Redesigning a minibinder against a DUF5615 domain-containing protein

The target is a DUF5615 domain-containing protein, with this sequence: MAQYLADENVFTDTVRLMRNLGLNVKRVQELSLTGAKDPEIFHKAQELSAVLVTNDQDFGDIRAYPPSSHQGVVVLKMDPNPKKVEAVHQVLRELLKKEHQFERCLFIVDTHKYRKRTKP

The starting binder is: QNLYSPEQIQEARRLRRLFRQDRRYFRLFRRLKRSLPPPPGFETFPVNGADEEDEEDLDEDELEDDMDDFMDYVDYYA

Predicted starting complex, target first:
């Protein structure tokens, strides 16, 4: 059973969506990591063997966070516009329904597609 | 690793820069991308009825992001 760590910037509605799907989601702020830097958040996700869920595009940098080296990263290209939020959430639902292996995968979720990166 | 020639990399970068002046350069970039070997482990899954023609409905930031995602891999495998 996969565990998820939601970065501080992930919307409450996103966490609620994932929990309603039955997923085990913890928030950075629930682990007393509020204000932690990116490397600290990433390392915590690895310690927990958790998939990191984040709005921060920096975690999609394949040189800094090579997909083959981590337990899974899902980057949400989130925009505060409600229509775009709903579109990203529909893509996220499809990703979570379709994909069963997050280890060593980077996923980037947009309003009309998701990208799966398993290299480098 | 040398998945791409210097000429291919230079042309991709040129079209990426020209996009800032005219968004229609995205179509030339897409054509080049389709002519190149795909990076290993590089998959895209359209959702919400999207297809390649929907790219014309994307704003400039979304098209730029699509190009930059691919360029990260071009630069890595250069």
């Amino acid at each position: 059973m996969a565990q998820y760590l939601a970065d501080e910037n992930v919307f409450t509605d996103t966490v609620r969506l994932m929990r309603n799907l039955g997923l085990n989601v913890k928030r950075v702020q629930e682990l007393s990591l509020t204000g932690a830097k990116d490397p600290e958040i990433f390392h915590k996700a690895q310690e927990l063997s958790a998939v990191l869920v984040t709005n921060d595009q920096d975690f999609g940098d394949i040189r800094a966070y090579p997909p083959s080296s981590h337990q899974g990263v899902v980057v949400l290209k989130m925009d505060p516009n409600p229509k775009k939020v709903e579109a990203v959430h529909q893509v996220l639902r499809e990703l979570l329904k379709k994909e069963h292996q997050f280890e060593r995968c980077l996923f980037i979720v947009d309003t009309h597609k998701y990208r799966k990166r398993t290299k480098p | 690793q040398n998945l791409y020639s210097p000429e291919q990399i230079q042309e991709a970068r040129r079209l990426r820069r020209l996009f800032r002046q005219d968004r229609r350069y995205f179509r030339l970039f897409r054509r080049l991308k389709r002519s190149l070997p795909p990076p290993p482990g590089f998959e895209t899954f359209p959702v919400n009825g999207a297809d390649e023609e929907d790219e014309e409905d994307l704003d400039e930031d979304e098209l730029e992001d699509d190009m930059d995602d691919f360029m990260d891999y071009v630069d890595y495998y250069a």

Every structure and binding outcome here comes from prediction, and none has been measured.

The first trial is F42M+F45A+D65S. The binder's Phe42 rests against target Arg117, Phe45 against target Tyr114 and Lys116, and Asp65 forms a salt bridge with target Lys77. The result is a large predicted regression from the parent, meaning the best design so far. Ala45 keeps its backbone hydrogen bond to Tyr114 but loses Lys116, and Ser65 trades the salt bridge for a hydrogen bond. No single edit can be blamed.

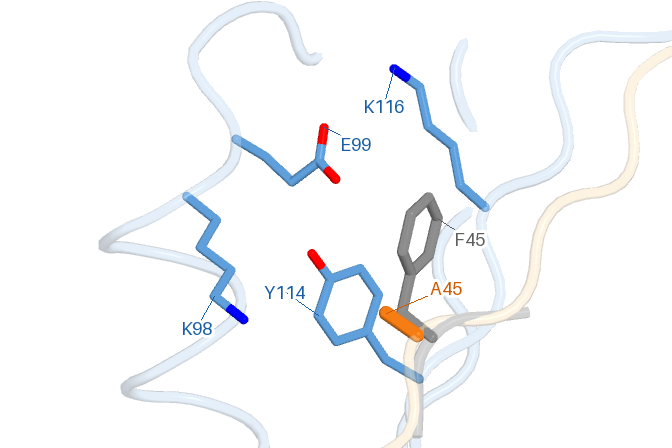
F45A, with the old side chain in gray, the new one in orange, and target Lys98, Glu99, Tyr114 and Lys116 in blue. Here and below, any dashes link polar atoms that lie close in one sampled model; the discussion ignores those that don't recur across predictions.

P40Y replaces a binder loop proline that leans on target Lys119. Computed against the parent, it is strongly negative for binding. The variant cannot be placed reliably on the target, so its contacts are unknown. Proline's rigidity may help shape this loop.

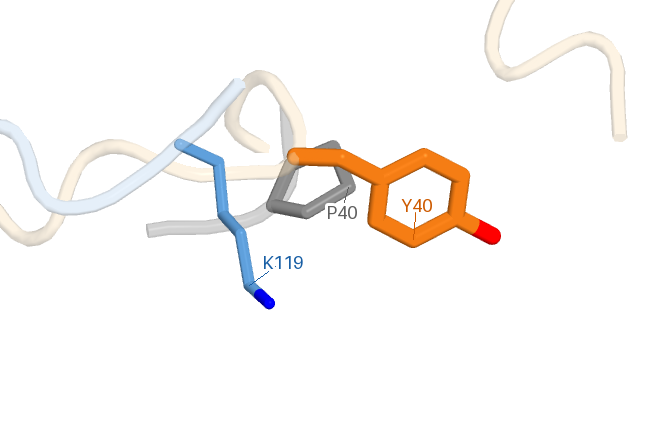
P40Y near target Lys119, with the variant overlaid on the parent's pose.

A50F enlarges a binder loop residue that touches target His112. For predicted binding, the edit is beneficial, and this design becomes the parent. Phe50 meets the same histidine, probably covering more of it than a methyl group can.

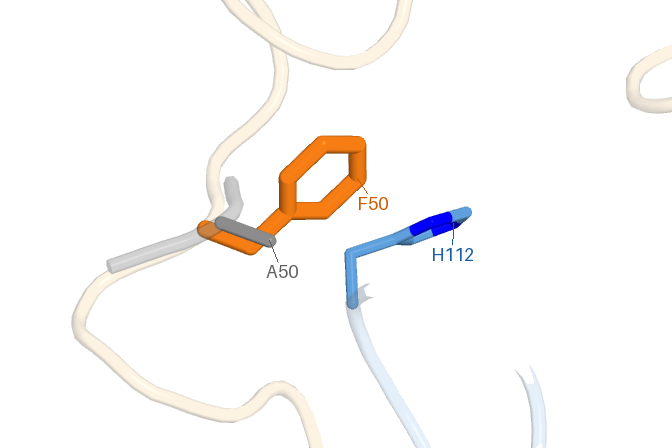
A50F beside target His112.

Next is V47M+D65T+D72G. The binder's Val47 sits against target Val91 and Glu94, Asp65 pairs with target Lys77, and Asp72 grazes target Ile62. The set is a large predicted step back. No dependable pose emerges, so crowding by methionine, a lost charge and a helix loosened by glycine are only possibilities.

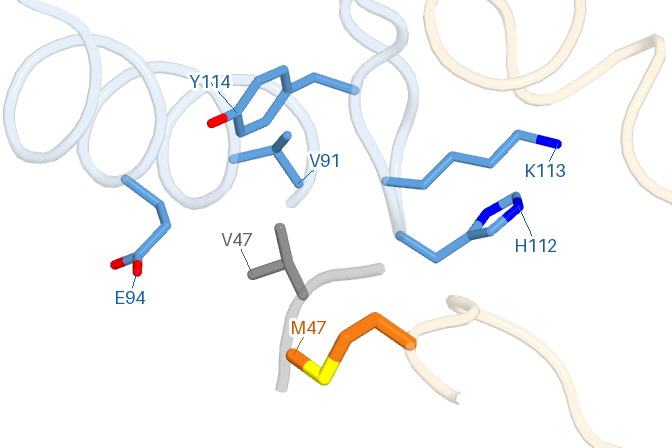
V47M overlaid on the parent's pose, near target Val91, Glu94 and His112.

P46Y changes a proline in the binder's strand that only brushes target His112 and Lys113. The computed outcome is positive for binding, and the edit is kept. Tyr46 lies against Lys113, which also gains a salt bridge from binder Glu55. The ring may steady the flexible lysine, and tyrosine generally suits a strand better than proline does.

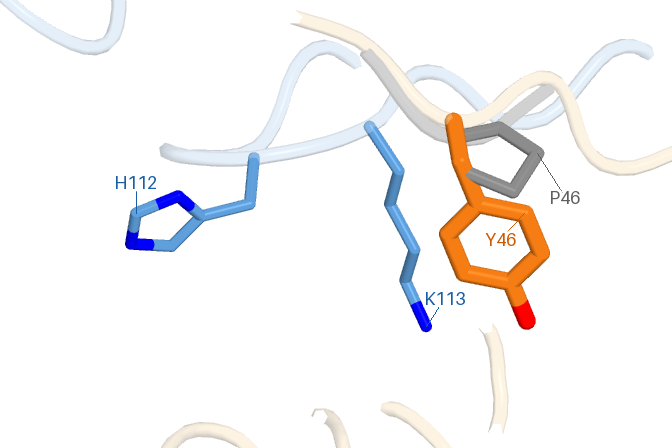
P46Y with target His112 and Lys113.

Y46T+D59Y+D69I alters that tyrosine and two binder acids: Asp59, paired with target Lys84, and Asp69, paired with target Arg115 and Arg117. For modelled binding, the combination is very harmful. Thr46 hardly reaches target Lys113, and both acids' salt bridges vanish, though Ile69 still touches the arginines. Removing negative charge from so basic a surface is a plausible cost.

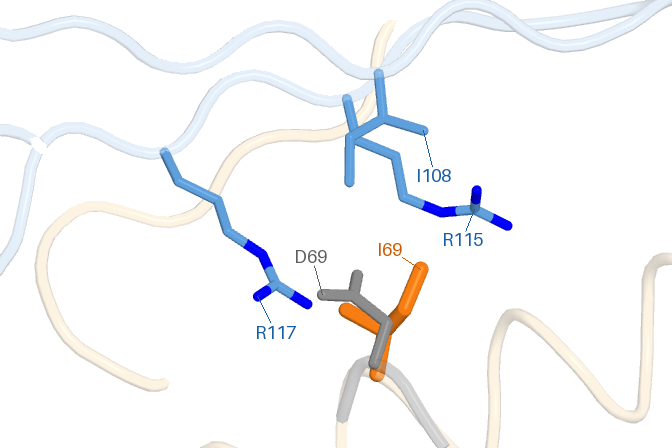
D69I with target Ile108, Arg115 and Arg117.

F42Y adds a hydroxyl to the binder strand's ring beside target Arg117. The prediction is essentially unchanged from the parent, which stays. Tyr42 makes the same contact, so the hydroxyl seems to add little.

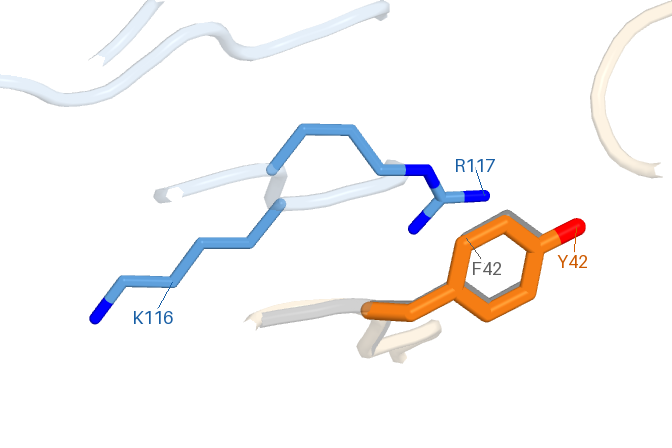
F42Y with target Lys116 and Arg117.

Y73R replaces a tyrosine in the binder's last helix that nestles among target Ile62, Arg117, Lys119 and Pro120 and hydrogen-bonds to the Lys119 backbone. The computed effect on binding is sharply negative. Arg73 loses these contacts and sits close to target Arg115, so charge repulsion probably compounds the loss of the ring.

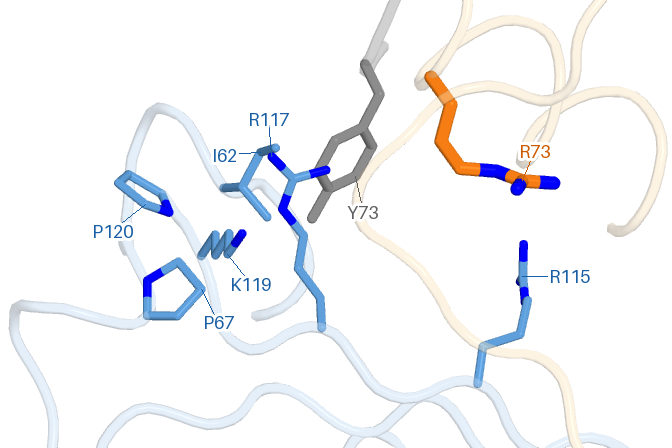
Y73R among target Ile62, Arg115, Arg117, Lys119 and Pro120.

F45Y+D72Q+D75E edits the binder's Phe45, which lies on target Tyr114 and Lys116, and two helix aspartates that skim target Ile62 and Arg63. For predicted binding, the set is beneficial, and all three edits carry forward. Tyr45 and Glu75 touch what their predecessors did, while Gln72 settles against Ile62 and hydrogen-bonds to the target backbone at Gly60 and Ile62. Glutamine's reach and ability to donate hydrogen bonds offer a likely explanation, though the edit is not tested alone.

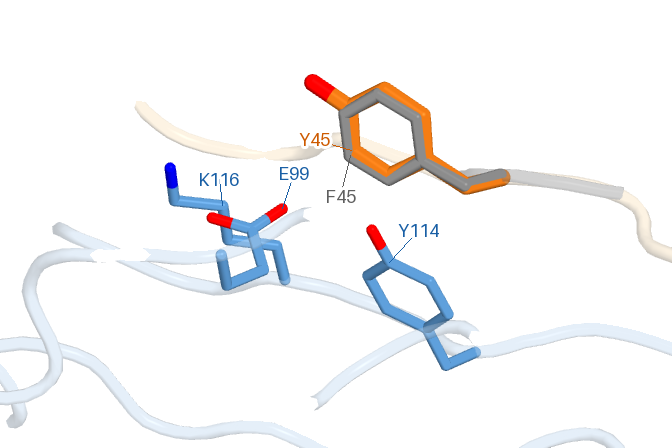
F45Y with target Glu99, Tyr114 and Lys116.

In F42L+D66N+Y76R, the binder's Phe42 starts against target Arg117, Asp66 paired with target Lys113, and Tyr76 against target Ile62, Arg63 and Pro120. The variant is predicted to fall far below the parent. Asn66 keeps only a hydrogen bond, and Arg76 swaps the ring's contacts for a salt bridge to target Asp61, close to the like-charged Arg63. Either change could be costly, and Leu42 may contribute.

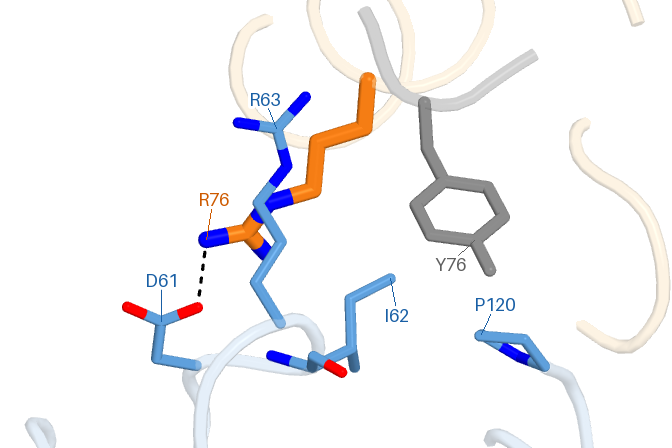
Y76R with target Asp61, Ile62, Arg63 and Pro120.

Y45F+D65N+D66E makes conservative swaps at binder Tyr45, beside target Tyr114 and Lys116; Asp65, bridging target Lys77 and Arg115; and Asp66, paired with target Lys113. Computed against the parent, the outcome is negative for binding. Phe45 keeps its neighbors and Glu66 adds a bridge to Arg115, but Asn65 loses its salt bridges. The gain may not cover the loss.

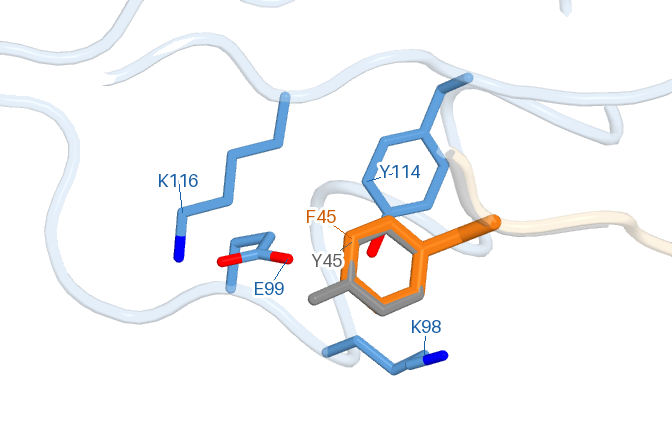
Y45F with target Lys98, Glu99, Tyr114 and Lys116.

Y45V+Y46E+Q72F replaces the binder strand's tyrosines, which cover target Lys113, Tyr114 and Lys116, and the glutamine bonded to target Gly60 and Ile62. For modelled binding, this is very damaging. The pose shifts, Glu46 scarcely meets Lys113, and Phe72 makes new packing contacts but cannot supply glutamine's hydrogen bonds. The shift makes the causes hard to separate.

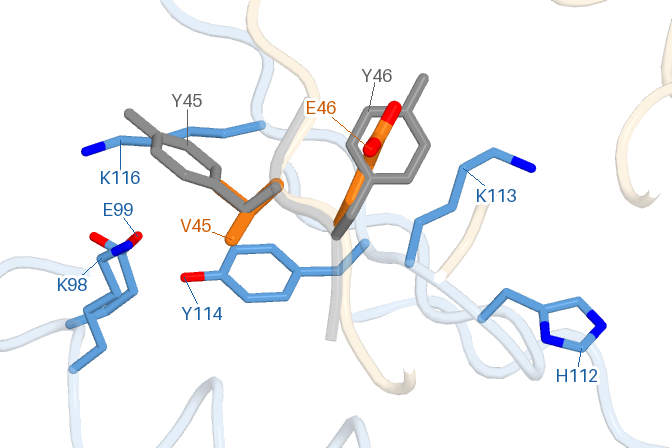
Y45V+Y46E with target His112, Lys113, Tyr114 and Lys116.

Y73I returns to the binder tyrosine lodged among target Ile62, Arg117 and Pro120. It is a steep predicted regression from the parent. Ile73 touches only Arg117, and the hydrogen bond to target Lys119 is gone. As with arginine, the likely trouble is losing a broad ring tipped with a hydroxyl, for which hydrophobicity alone is no substitute.

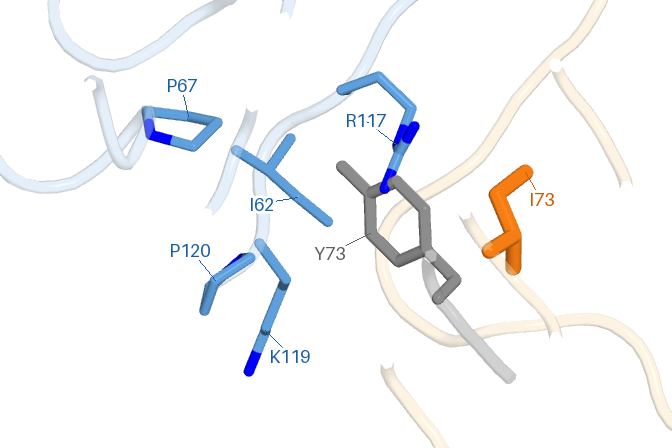
Y73I among target Ile62, Arg117, Lys119 and Pro120.

Y45N puts a small polar side chain in place of the binder ring on target Tyr114 and Lys116. The computed outcome is about flat for binding, and the parent keeps Tyr45. Asn45 loses Lys116 but retains both its contact and its backbone hydrogen bond with Tyr114. The ring appears dispensable, which cautions against blaming its removal for the earlier setbacks.

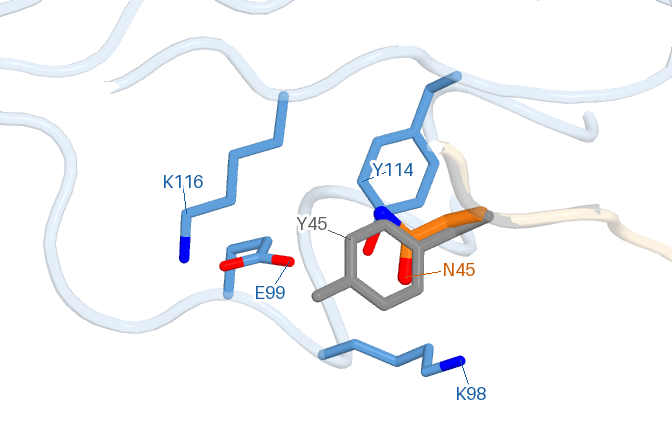
Y45N with target Lys98, Glu99, Tyr114 and Lys116.

Q72R+E75W+Y76V remodels the end of the binder's last helix, which faces target Gly60, Ile62, Arg63 and Pro120. For predicted binding, it is very harmful. Trp75 gains contact with Ile62 and Arg63, but Arg72 meets target Gln57 without glutamine's backbone bonds, and Val76 makes only glancing contact. The tryptophan apparently cannot make up for those losses.

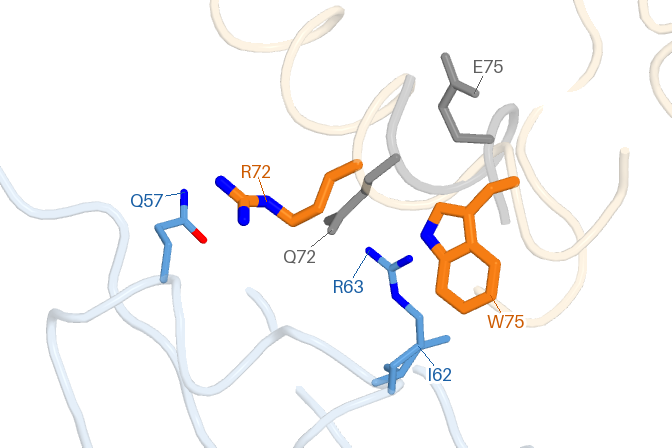
Q72R+E75W near target Gln57, Ile62 and Arg63, with the parent overlaid on the new pose.

Y45F+V47R+Y73E changes binder Tyr45, on target Tyr114 and Lys116; Val47, on target Val91 and Glu94; and Tyr73, among target Ile62, Arg117 and Pro120. The prediction is a large drop from the parent. Arg47 hydrogen-bonds to the backbone of target Thr111, and Glu73 forms a salt bridge with Arg117. Losing Tyr73 could be explanation enough, given the single edits there, but the other changes may also matter.

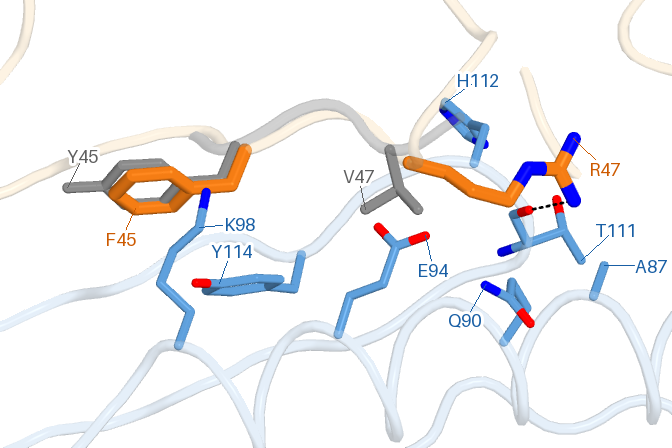
V47R+Y45F with target Gln90, Glu94, Lys98, Thr111, His112 and Tyr114.

D66W replaces the binder helix aspartate paired with target Lys113. Computed against the parent, it is strongly negative for binding. Trp66 finds no lasting partner, and the salt bridges from binder Glu55 and Asp59 disappear too. The bulky ring probably disturbs its surroundings as well as removing a charge.

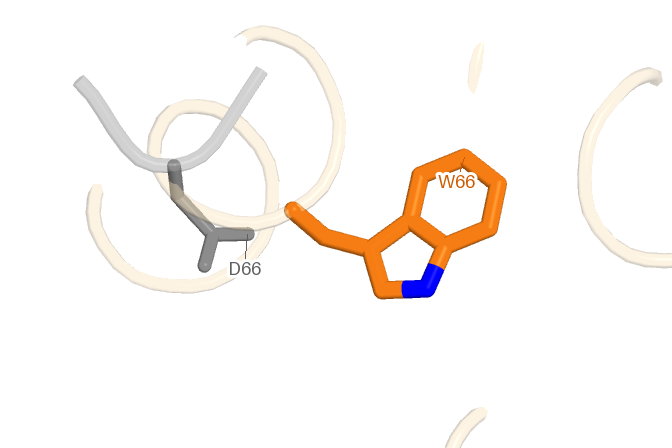
D66W, with the parent overlaid on the new pose and no target residue near enough to draw.

The best design carries F45Y+P46Y+A50F+D72Q+D75E and is predicted to bind far better than the start, with a confidently modelled interface. Its sequence is: QNLYSPEQIQEARRLRRLFRQDRRYFRLFRRLKRSLPPPPGFETYYVNGFDEEDEEDLDEDELEDDMDDFMQYVEYYA

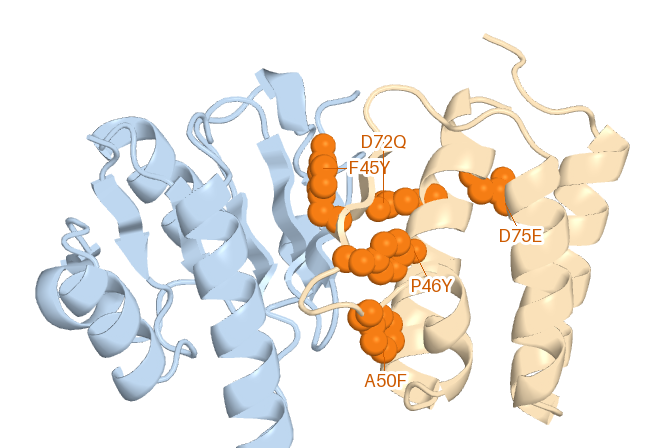
The final complex, with the target in pale blue, the binder in pale orange and side chains that differ from the start as orange spheres.

The predictions favor a binder whose backbone, from Gly41 to Val47, pairs with the target's His112 to Thr118. Around that segment they favor tyrosine at binder position 46 against target Lys113, phenylalanine at 50 against target His112, and keeping the binder's Pro40. Position 42 accepts phenylalanine or tyrosine, and 45 tolerates asparagine. Replacements for binder Val47 fare poorly, though only combinations test them.

In the binder's last helix, the clearest predicted need is Tyr73, with its ring against target Ile62, Arg117 and Pro120 and its hydrogen bond to the target backbone. A hydrogen-bonding glutamine at 72 and an aromatic residue at 76 also look favorable, on evidence from combined edits. Acids at binder positions 55, 59, 65, 66 and 69 complement the target's lysines and arginines. The predictions argue against neutralizing those acids, placing a bulky ring at 66, or trading the helix's tyrosines for smaller or charged side chains, even where a new salt bridge results.